User: How can a nanobody grip a mostly helical surface where nonpolar side chains lie among charged ones, so that covering the first means accommodating the second? The target is a HEPN domain-containing protein from a Candidatus Bathyarchaeota archaeon.

Target sequence: MAINEKLFKALESATHYLKEVISTLNVDFKDFEYAVWHLAADLEYALLLFSLLLGEHDASSWRPNSVGNMDLSKTIDSIRDLLDRSIKALAVGNKLDAYKFAYMARHHVFIIQEDISKRKKQEVGKK

Starting nanobody: QVQLVESGGGLVQTGGSLRLSCAASGRTSSIYAMGWFRQAPGKEREFVSSILWRLGPTFYANSVKGRFTISRDNAKNTVYLQMNSLKAEDTAVYYCAAATRALGNVRDPDGYDYWGQGTQVTVSS

The predicted pose of the binder on its target:
């Protein structure tokens, strides 16, 4: 399977789990956590494939500027936009842009994962 | 083994509208993208529009953006091209195309492995 085909499949799977993240937000924390984990895994796989395709890049300038607080709804909206932009860039041969947008999306997912981890630590500490 | 059948071409006045249809049959589960290309006499085939089948994003040539809309009906395995505000420059044979492999560039006809026989669109002034 060509790297391009694997990339589209990974981004398709990421799109599926993003829809699950949206549908489980404030509905079921266990299902939300599961969907976030899979979304992260799909994006990490996509980033590995991009790095194989494009070689070494300085990704430090691609990190989203954090506003310093957690807003899950805003963060999820950002992930949706970045994932869409990554797919569109890949579809027209703009592989570097596709990589950049996927990288930024993965970084936003990390913010959600940190929130999940903090919530689990607070729950354990209360009991 | 994908077959594509276009319909909806014809003669229309400048400023008019046409809707092209392309019905896909056969191994349609393998389709990654469907698109429209056109060829005027003496010219090379040019990209008009495409849609990523499962993902949904759409793409347009600059010359048709804002006037043409690509859409799909998943139940019928059919893609449509709504053409509004038609100009004489839109006169061409319009071809439906399908890619069953992931594309490097949706605008590149070489990435599409199945083609219809074409439908004539003629825009008269």
């Amino acid at each position: 399977m060509a790297i391009n085909e694997k990339l589209f499949k990974a981004l398709e799977s990421a799109t599926h789990y993003l829809k699950e993240v949206i549908s489980t937000l404030n509905v079921d924390f266990k299902d939300f956590e599961y969907a976030v984990w899979h979304l992260a895994a799909d994006l990490e796989y996509a980033l590995l494939l991009f790095s194989l395709l494009l070689g070494e890049h300085d990704a430090s300038s691609w990190r989203p500027n954090s506003v310093g607080n957690m807003d899950l709804s805003k963060t999820i909206d950002s992930i949706r936009d970045l994932l869409d932009r990554s797919i569109k860039a890949l579809a027209v041969g703009n592989k570097l842009d596709a990589y950049k947008f996927a990288y930024m999306a993965r970084h936003h997912v990390f913010i959600i994962q940190e929130d999940i981890s903090k919530r689990k630590k607070q729950e354990v500490g209360k009991k | 083994q994908v077959q594509l059948v276009e319909s909806g071409g014809g003669l229309v006045q400048t400023g008019g509208s046409l809707r092209l249809s392309c019905a896909a049959s056969g191994r349609t589960s393998s389709i990654y993208a469907m698109g429209w290309f056109r060829q005027a006499p003496g010219k090379e085939r040019e990209f008009v529009s495409s849609i990523l089948w499962r993902l949904g994003p759409t793409f347009y040539a600059n010359s048709v953006k804002g006037r043409f809309t690509i859409s799909r009906d998943n139940a019928k395995n059919t893609v449509y091209l709504q053409m509004n505000s038609l100009k004489a420059e839109d006169t061409a044979v319009y071809y439906c195309a399908a890619a069953t492999r992931a594309l490097g560039n949706v605008r590149d006809p070489d990435g599409y492995d199945y083609w219809g026989q074409g439908t004539q669109v003629t825009v008269s002034s």

Advisor: It needs loops that match the surface in both shape and polarity. Every structure and binding effect here is computed by a predictive model, not measured. Each step compares one substitution with the incumbent, the best design so far.

User: What does R107Q do in CDR3?

Advisor: It is predicted to be strongly beneficial and is carried forward. The starting nanobody has no reliable placement, whereas Gln107 rests against target Val92. A shorter, uncharged side chain may suit this nonpolar neighbour better than arginine does.

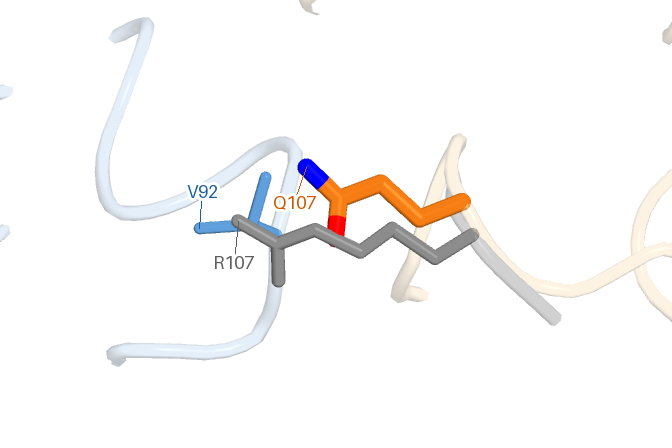
R107Q beside target Val92, with the old side chain gray, the new one orange and target residues blue. In every panel, a dashed line is a polar contact in that particular model; the text follows the consensus of the predictions, so the two can differ.

User: And N105P, in the same loop?

Advisor: Predicted affinity is higher, so the proline stays. Asn105 touches target Val92 and hydrogen-bonds to its backbone; Pro105 gives up that bond but lies against both Val92 and Gly93. Binder Gln107 now bonds to the Val92 backbone, and binder Leu103 reaches target Glu5. Proline may stiffen the loop in a useful shape.

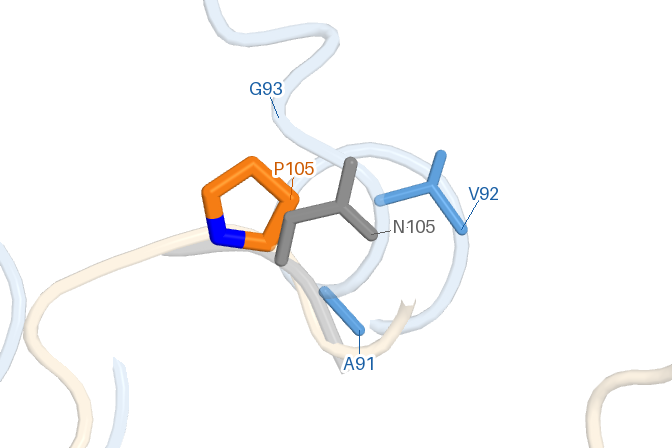
N105P with target Ala91, Val92 and Gly93.

User: What about V106A next door?

Advisor: It is predicted to be strongly deleterious. Val106 sits against target Ala91, their backbones joined by a hydrogen bond, while the alanine variant cannot be placed reliably. Alanine has the same backbone groups, so valine's branched side chain probably helps to position them.

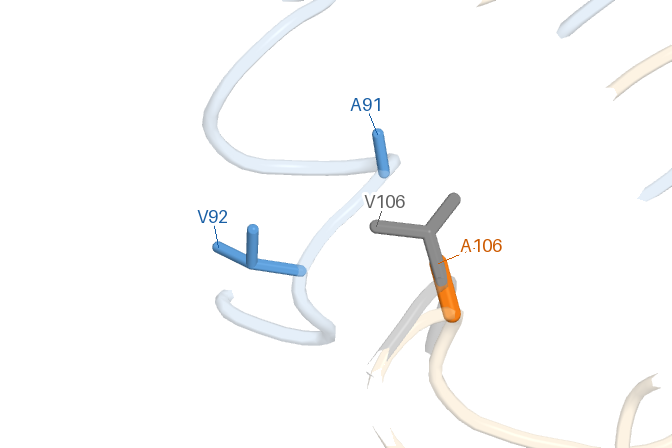
V106A overlaid on the incumbent's pose, with target Ala91 and Val92.

User: And a larger residue there, V106Y?

Advisor: Predicted affinity is far lower, and valine stays. Its contacts with target Ala91 give way to an uncertain binding mode. Together with alanine, this suggests a space that fits valine closely and has little room for a ring.

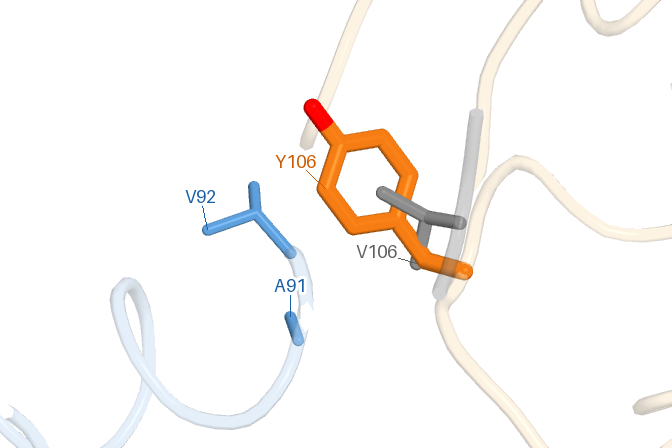
V106Y with target Ala91 and Val92.

User: How does R101Y fare, earlier in CDR3?

Advisor: The substitution is predicted to be highly deleterious. Tyr101 still touches target Glu5 but cannot keep arginine's salt bridge to it. Binder Ala102 also trades its backbone hydrogen bond to target Asn4 for simple packing, and binder Leu103 leaves Glu5. The charge pair appears to anchor this stretch.

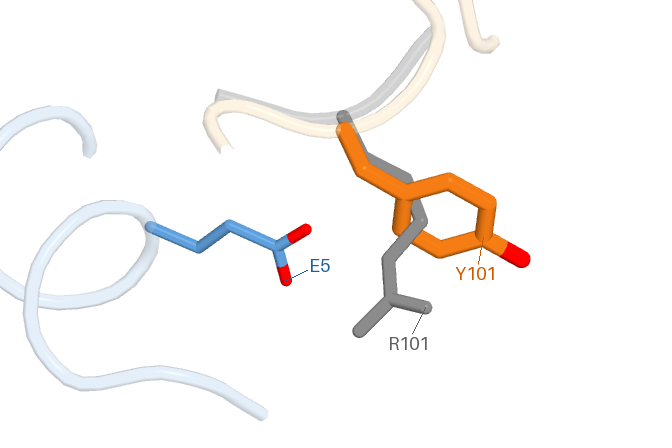
R101Y with target Glu5.

User: What happens with F59S in CDR2?

Advisor: Predicted affinity is much lower. Phe59 spans target Lys88, Ala91 and Val92, and with serine no dependable complex emerges. A small polar group presumably cannot cover the patch formed by alanine, valine and lysine's hydrocarbon stem.

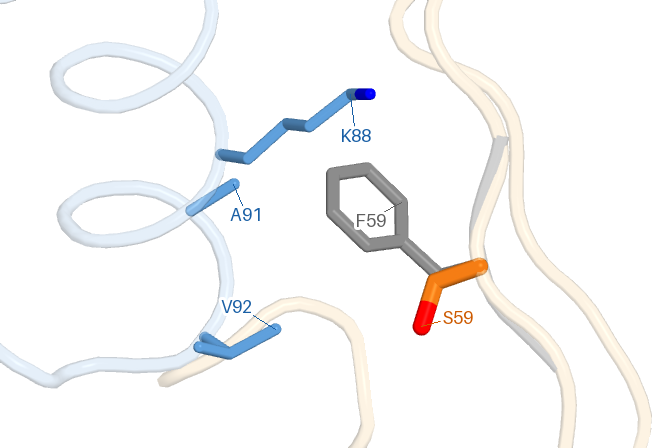
F59S overlaid on the incumbent's pose, with target Lys88, Ala91 and Val92.

User: And P57Y nearby?

Advisor: This is predicted to be beneficial and joins the incumbent. Pro57 touches only target Lys88, whereas Tyr57 lies along Asp84, Ile87 and Lys88 and hydrogen-bonds to Asp84. Tyrosine seems suited to this mixed surface, offering a ring for its nonpolar parts and a hydroxyl for the acid.

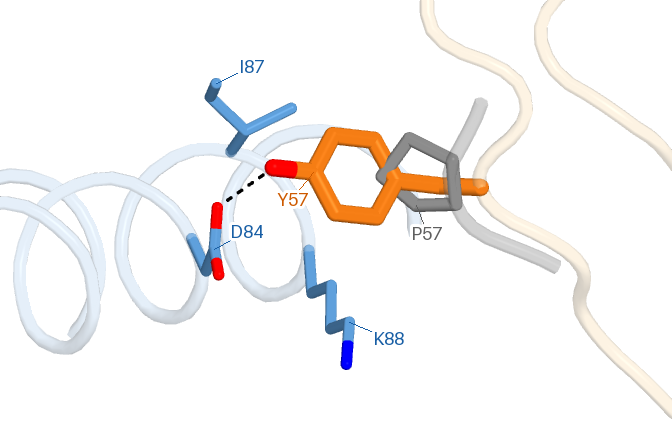
P57Y with target Asp84, Ile87 and Lys88.

User: What does L52I do in CDR2?

Advisor: It is predicted to be neutral, so leucine remains. Leu52 only grazes target Phe8, Ile87 and Ala91, while Ile52 settles against Phe8. Binder Leu55 also reaches Phe8, and binder Ala102 gains a backbone hydrogen bond with target Glu5. The contacts do not explain why these gains bring no advantage.

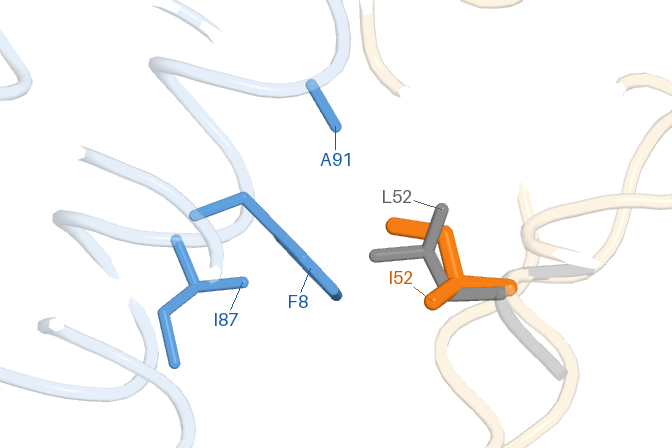
L52I with target Phe8, Ile87 and Ala91.

User: And L55M, further along that loop?

Advisor: Predicted affinity is about the same, and the incumbent stands. Leu55 contacts target Glu12, Thr15 and Ile87; methionine keeps Glu12 and Ile87. A nonpolar chain of similar size apparently serves as well, even without Thr15.

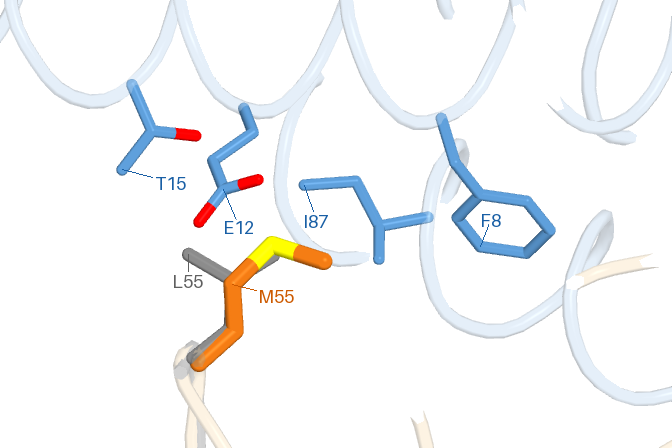
L55M with target Phe8, Glu12, Thr15 and Ile87.

User: What does F59S do now that the binder carries Tyr57?

Advisor: It is again predicted to be strongly deleterious. Of phenylalanine's target partners, Lys88, Ala91 and Val92, serine retains only a faint brush with Val92. The nearby tyrosine evidently cannot make up for the missing ring.

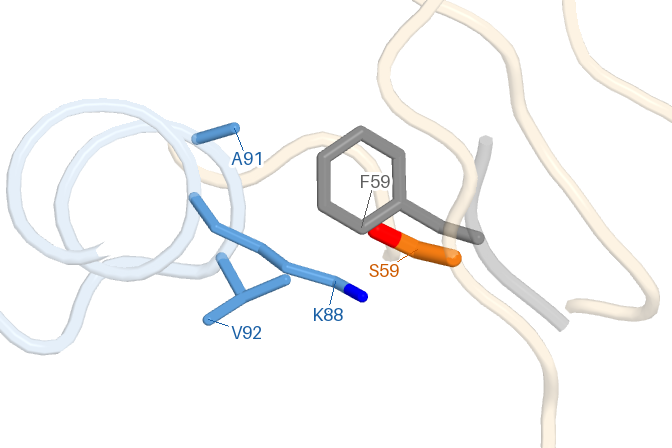
F59S with target Lys88, Ala91 and Val92.

User: How about L55S?

Advisor: Predicted affinity is far lower. Ser55 loses leucine's hold on target Glu12, Thr15 and Ile87 and finds no lasting partner. In CDR3, Ala102 touches target Asn4 without its hydrogen bond, and Leu103 loses target Glu5. Since methionine is tolerated, nonpolar bulk is probably what serine lacks.

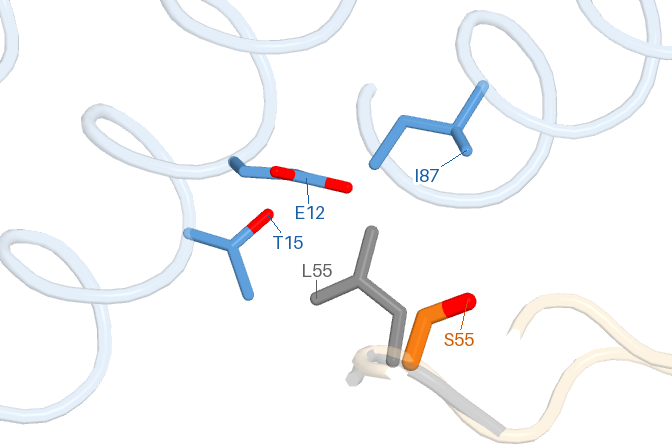
L55S with target Glu12, Thr15 and Ile87.

User: And T100L in CDR3?

Advisor: It is predicted to be neutral and is not kept. Neither residue engages the target consistently, which may explain the tolerance. Binder Ala102 and Leu103 stop packing against target Glu5, while Ala102 gains a backbone hydrogen bond with it.

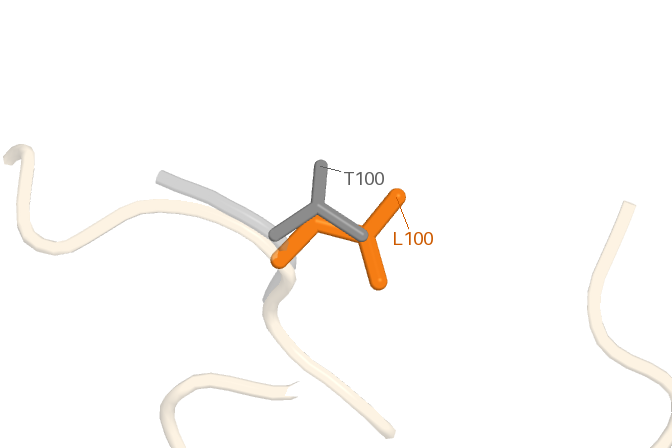
T100L, with no target residue close enough to draw.

User: What follows from Q107F?

Advisor: Predicted affinity is lower. Phe107 still touches target Val92, but glutamine's hydrogen bond to that backbone disappears, and binder Pro105 loses target Gly93. The position seems to favor a neutral side chain that can both pack and donate a hydrogen bond.

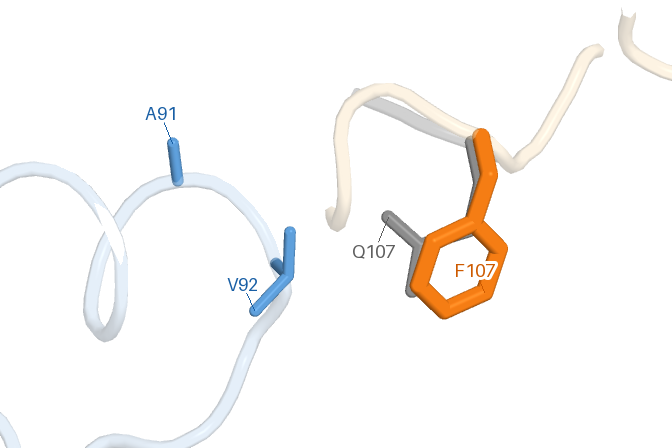
Q107F with target Ala91 and Val92.

User: And F59E?

Advisor: It is predicted to be highly deleterious. With glutamate replacing the ring that covers target Lys88, Ala91 and Val92, the nanobody has no convincing placement. Glutamate could in principle pair with lysine, but its charge probably sits poorly on the nonpolar remainder.

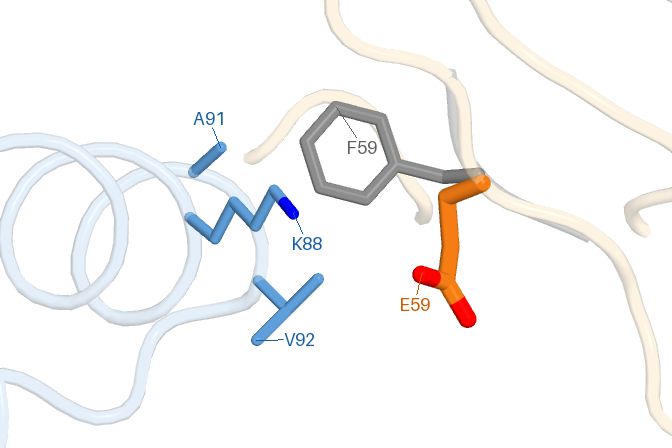
F59E overlaid on the incumbent's pose, with target Lys88, Ala91 and Val92.

User: What about L55E?

Advisor: Predicted affinity is much lower. Leucine's packing against target Glu12, Thr15 and Ile87 gives way to an unreliable complex. Besides losing nonpolar surface, as serine does, glutamate may be repelled by Glu12.

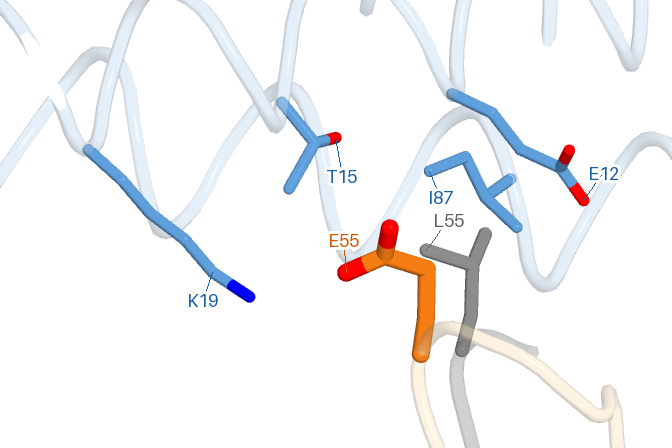
L55E with target Glu12, Thr15, Lys19 and Ile87.

User: How does Y32R fare in CDR1?

Advisor: It is predicted to be deleterious. Tyr32 leans on target Phe8, whereas Arg32 forms a salt bridge with target Glu5. Binder Arg101 loses its own bridge and packing there, and binder Ala102 loses its bond to target Asn4, although binder Leu103 gains Phe8. The new arginine seems to displace an existing charge partner while giving up an aromatic contact.

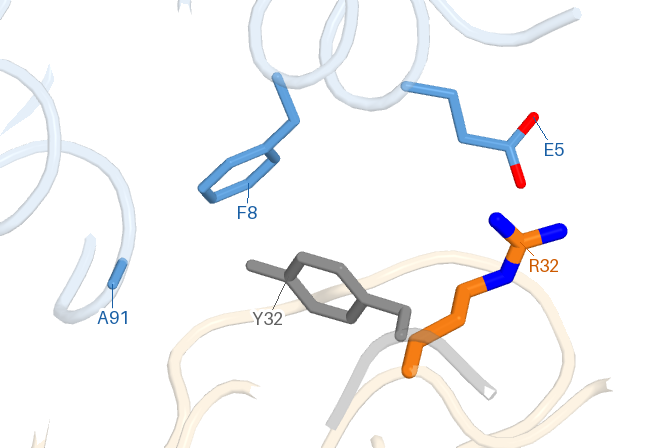
Y32R with target Glu5, Phe8 and Ala91.

User: And F59L?

Advisor: Predicted affinity is far lower. Phenylalanine rests across target Lys88, Ala91 and Val92, but leucine yields no trustworthy arrangement. Taken with serine and glutamate, this suggests that the patch needs the ring's breadth or flatness as well as its nonpolar character.

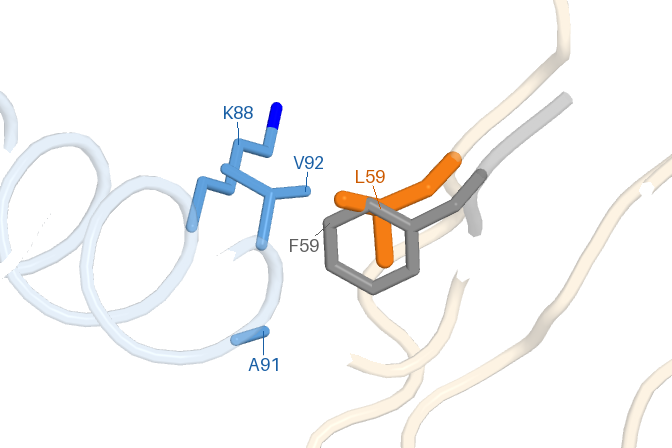
F59L with target Lys88, Ala91 and Val92.

User: Which design comes out best overall?

Advisor: The one carrying P57Y/N105P/R107Q, with far higher predicted affinity than the start and a confidently modelled interface.

Final nanobody: QVQLVESGGGLVQTGGSLRLSCAASGRTSSIYAMGWFRQAPGKEREFVSSILWRLGYTFYANSVKGRFTISRDNAKNTVYLQMNSLKAEDTAVYYCAAATRALGPVQDPDGYDYWGQGTQVTVSS

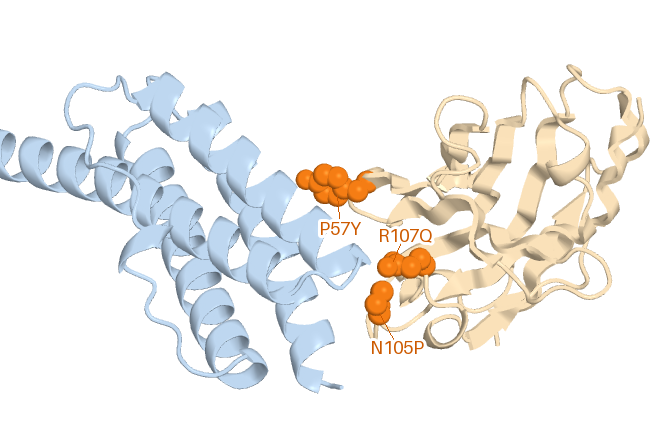
The whole final complex, with the target pale blue, the binder pale orange and side chains that differ from the start as orange spheres.

User: So what does this target want from a binder?

Advisor: In CDR2, the predictions favor Phe59 over target Lys88, Ala91 and Val92, Tyr57 reaching target Asp84, and leucine or methionine at position 55 against target Glu12 and Ile87. Binder Arg54 also pairs with Glu12, though no step tests it.

In CDR3, they favor Pro105, Val106 and Gln107 around target Ala91 to Gly93, combining close packing with hydrogen bonds to the target's backbone. They also favor binder Arg101 as the charge partner of target Glu5, and Tyr32 of CDR1 against target Phe8. Binder positions 52 and 100 tolerate the substitutions tried, without gain.

They disfavor serine or glutamate at binder positions 55 and 59, even leucine at 59, and alanine or tyrosine at 106. They likewise argue against arginine or phenylalanine at 107, removing the charge at 101, and adding an arginine at 32 that may compete for the same target acid.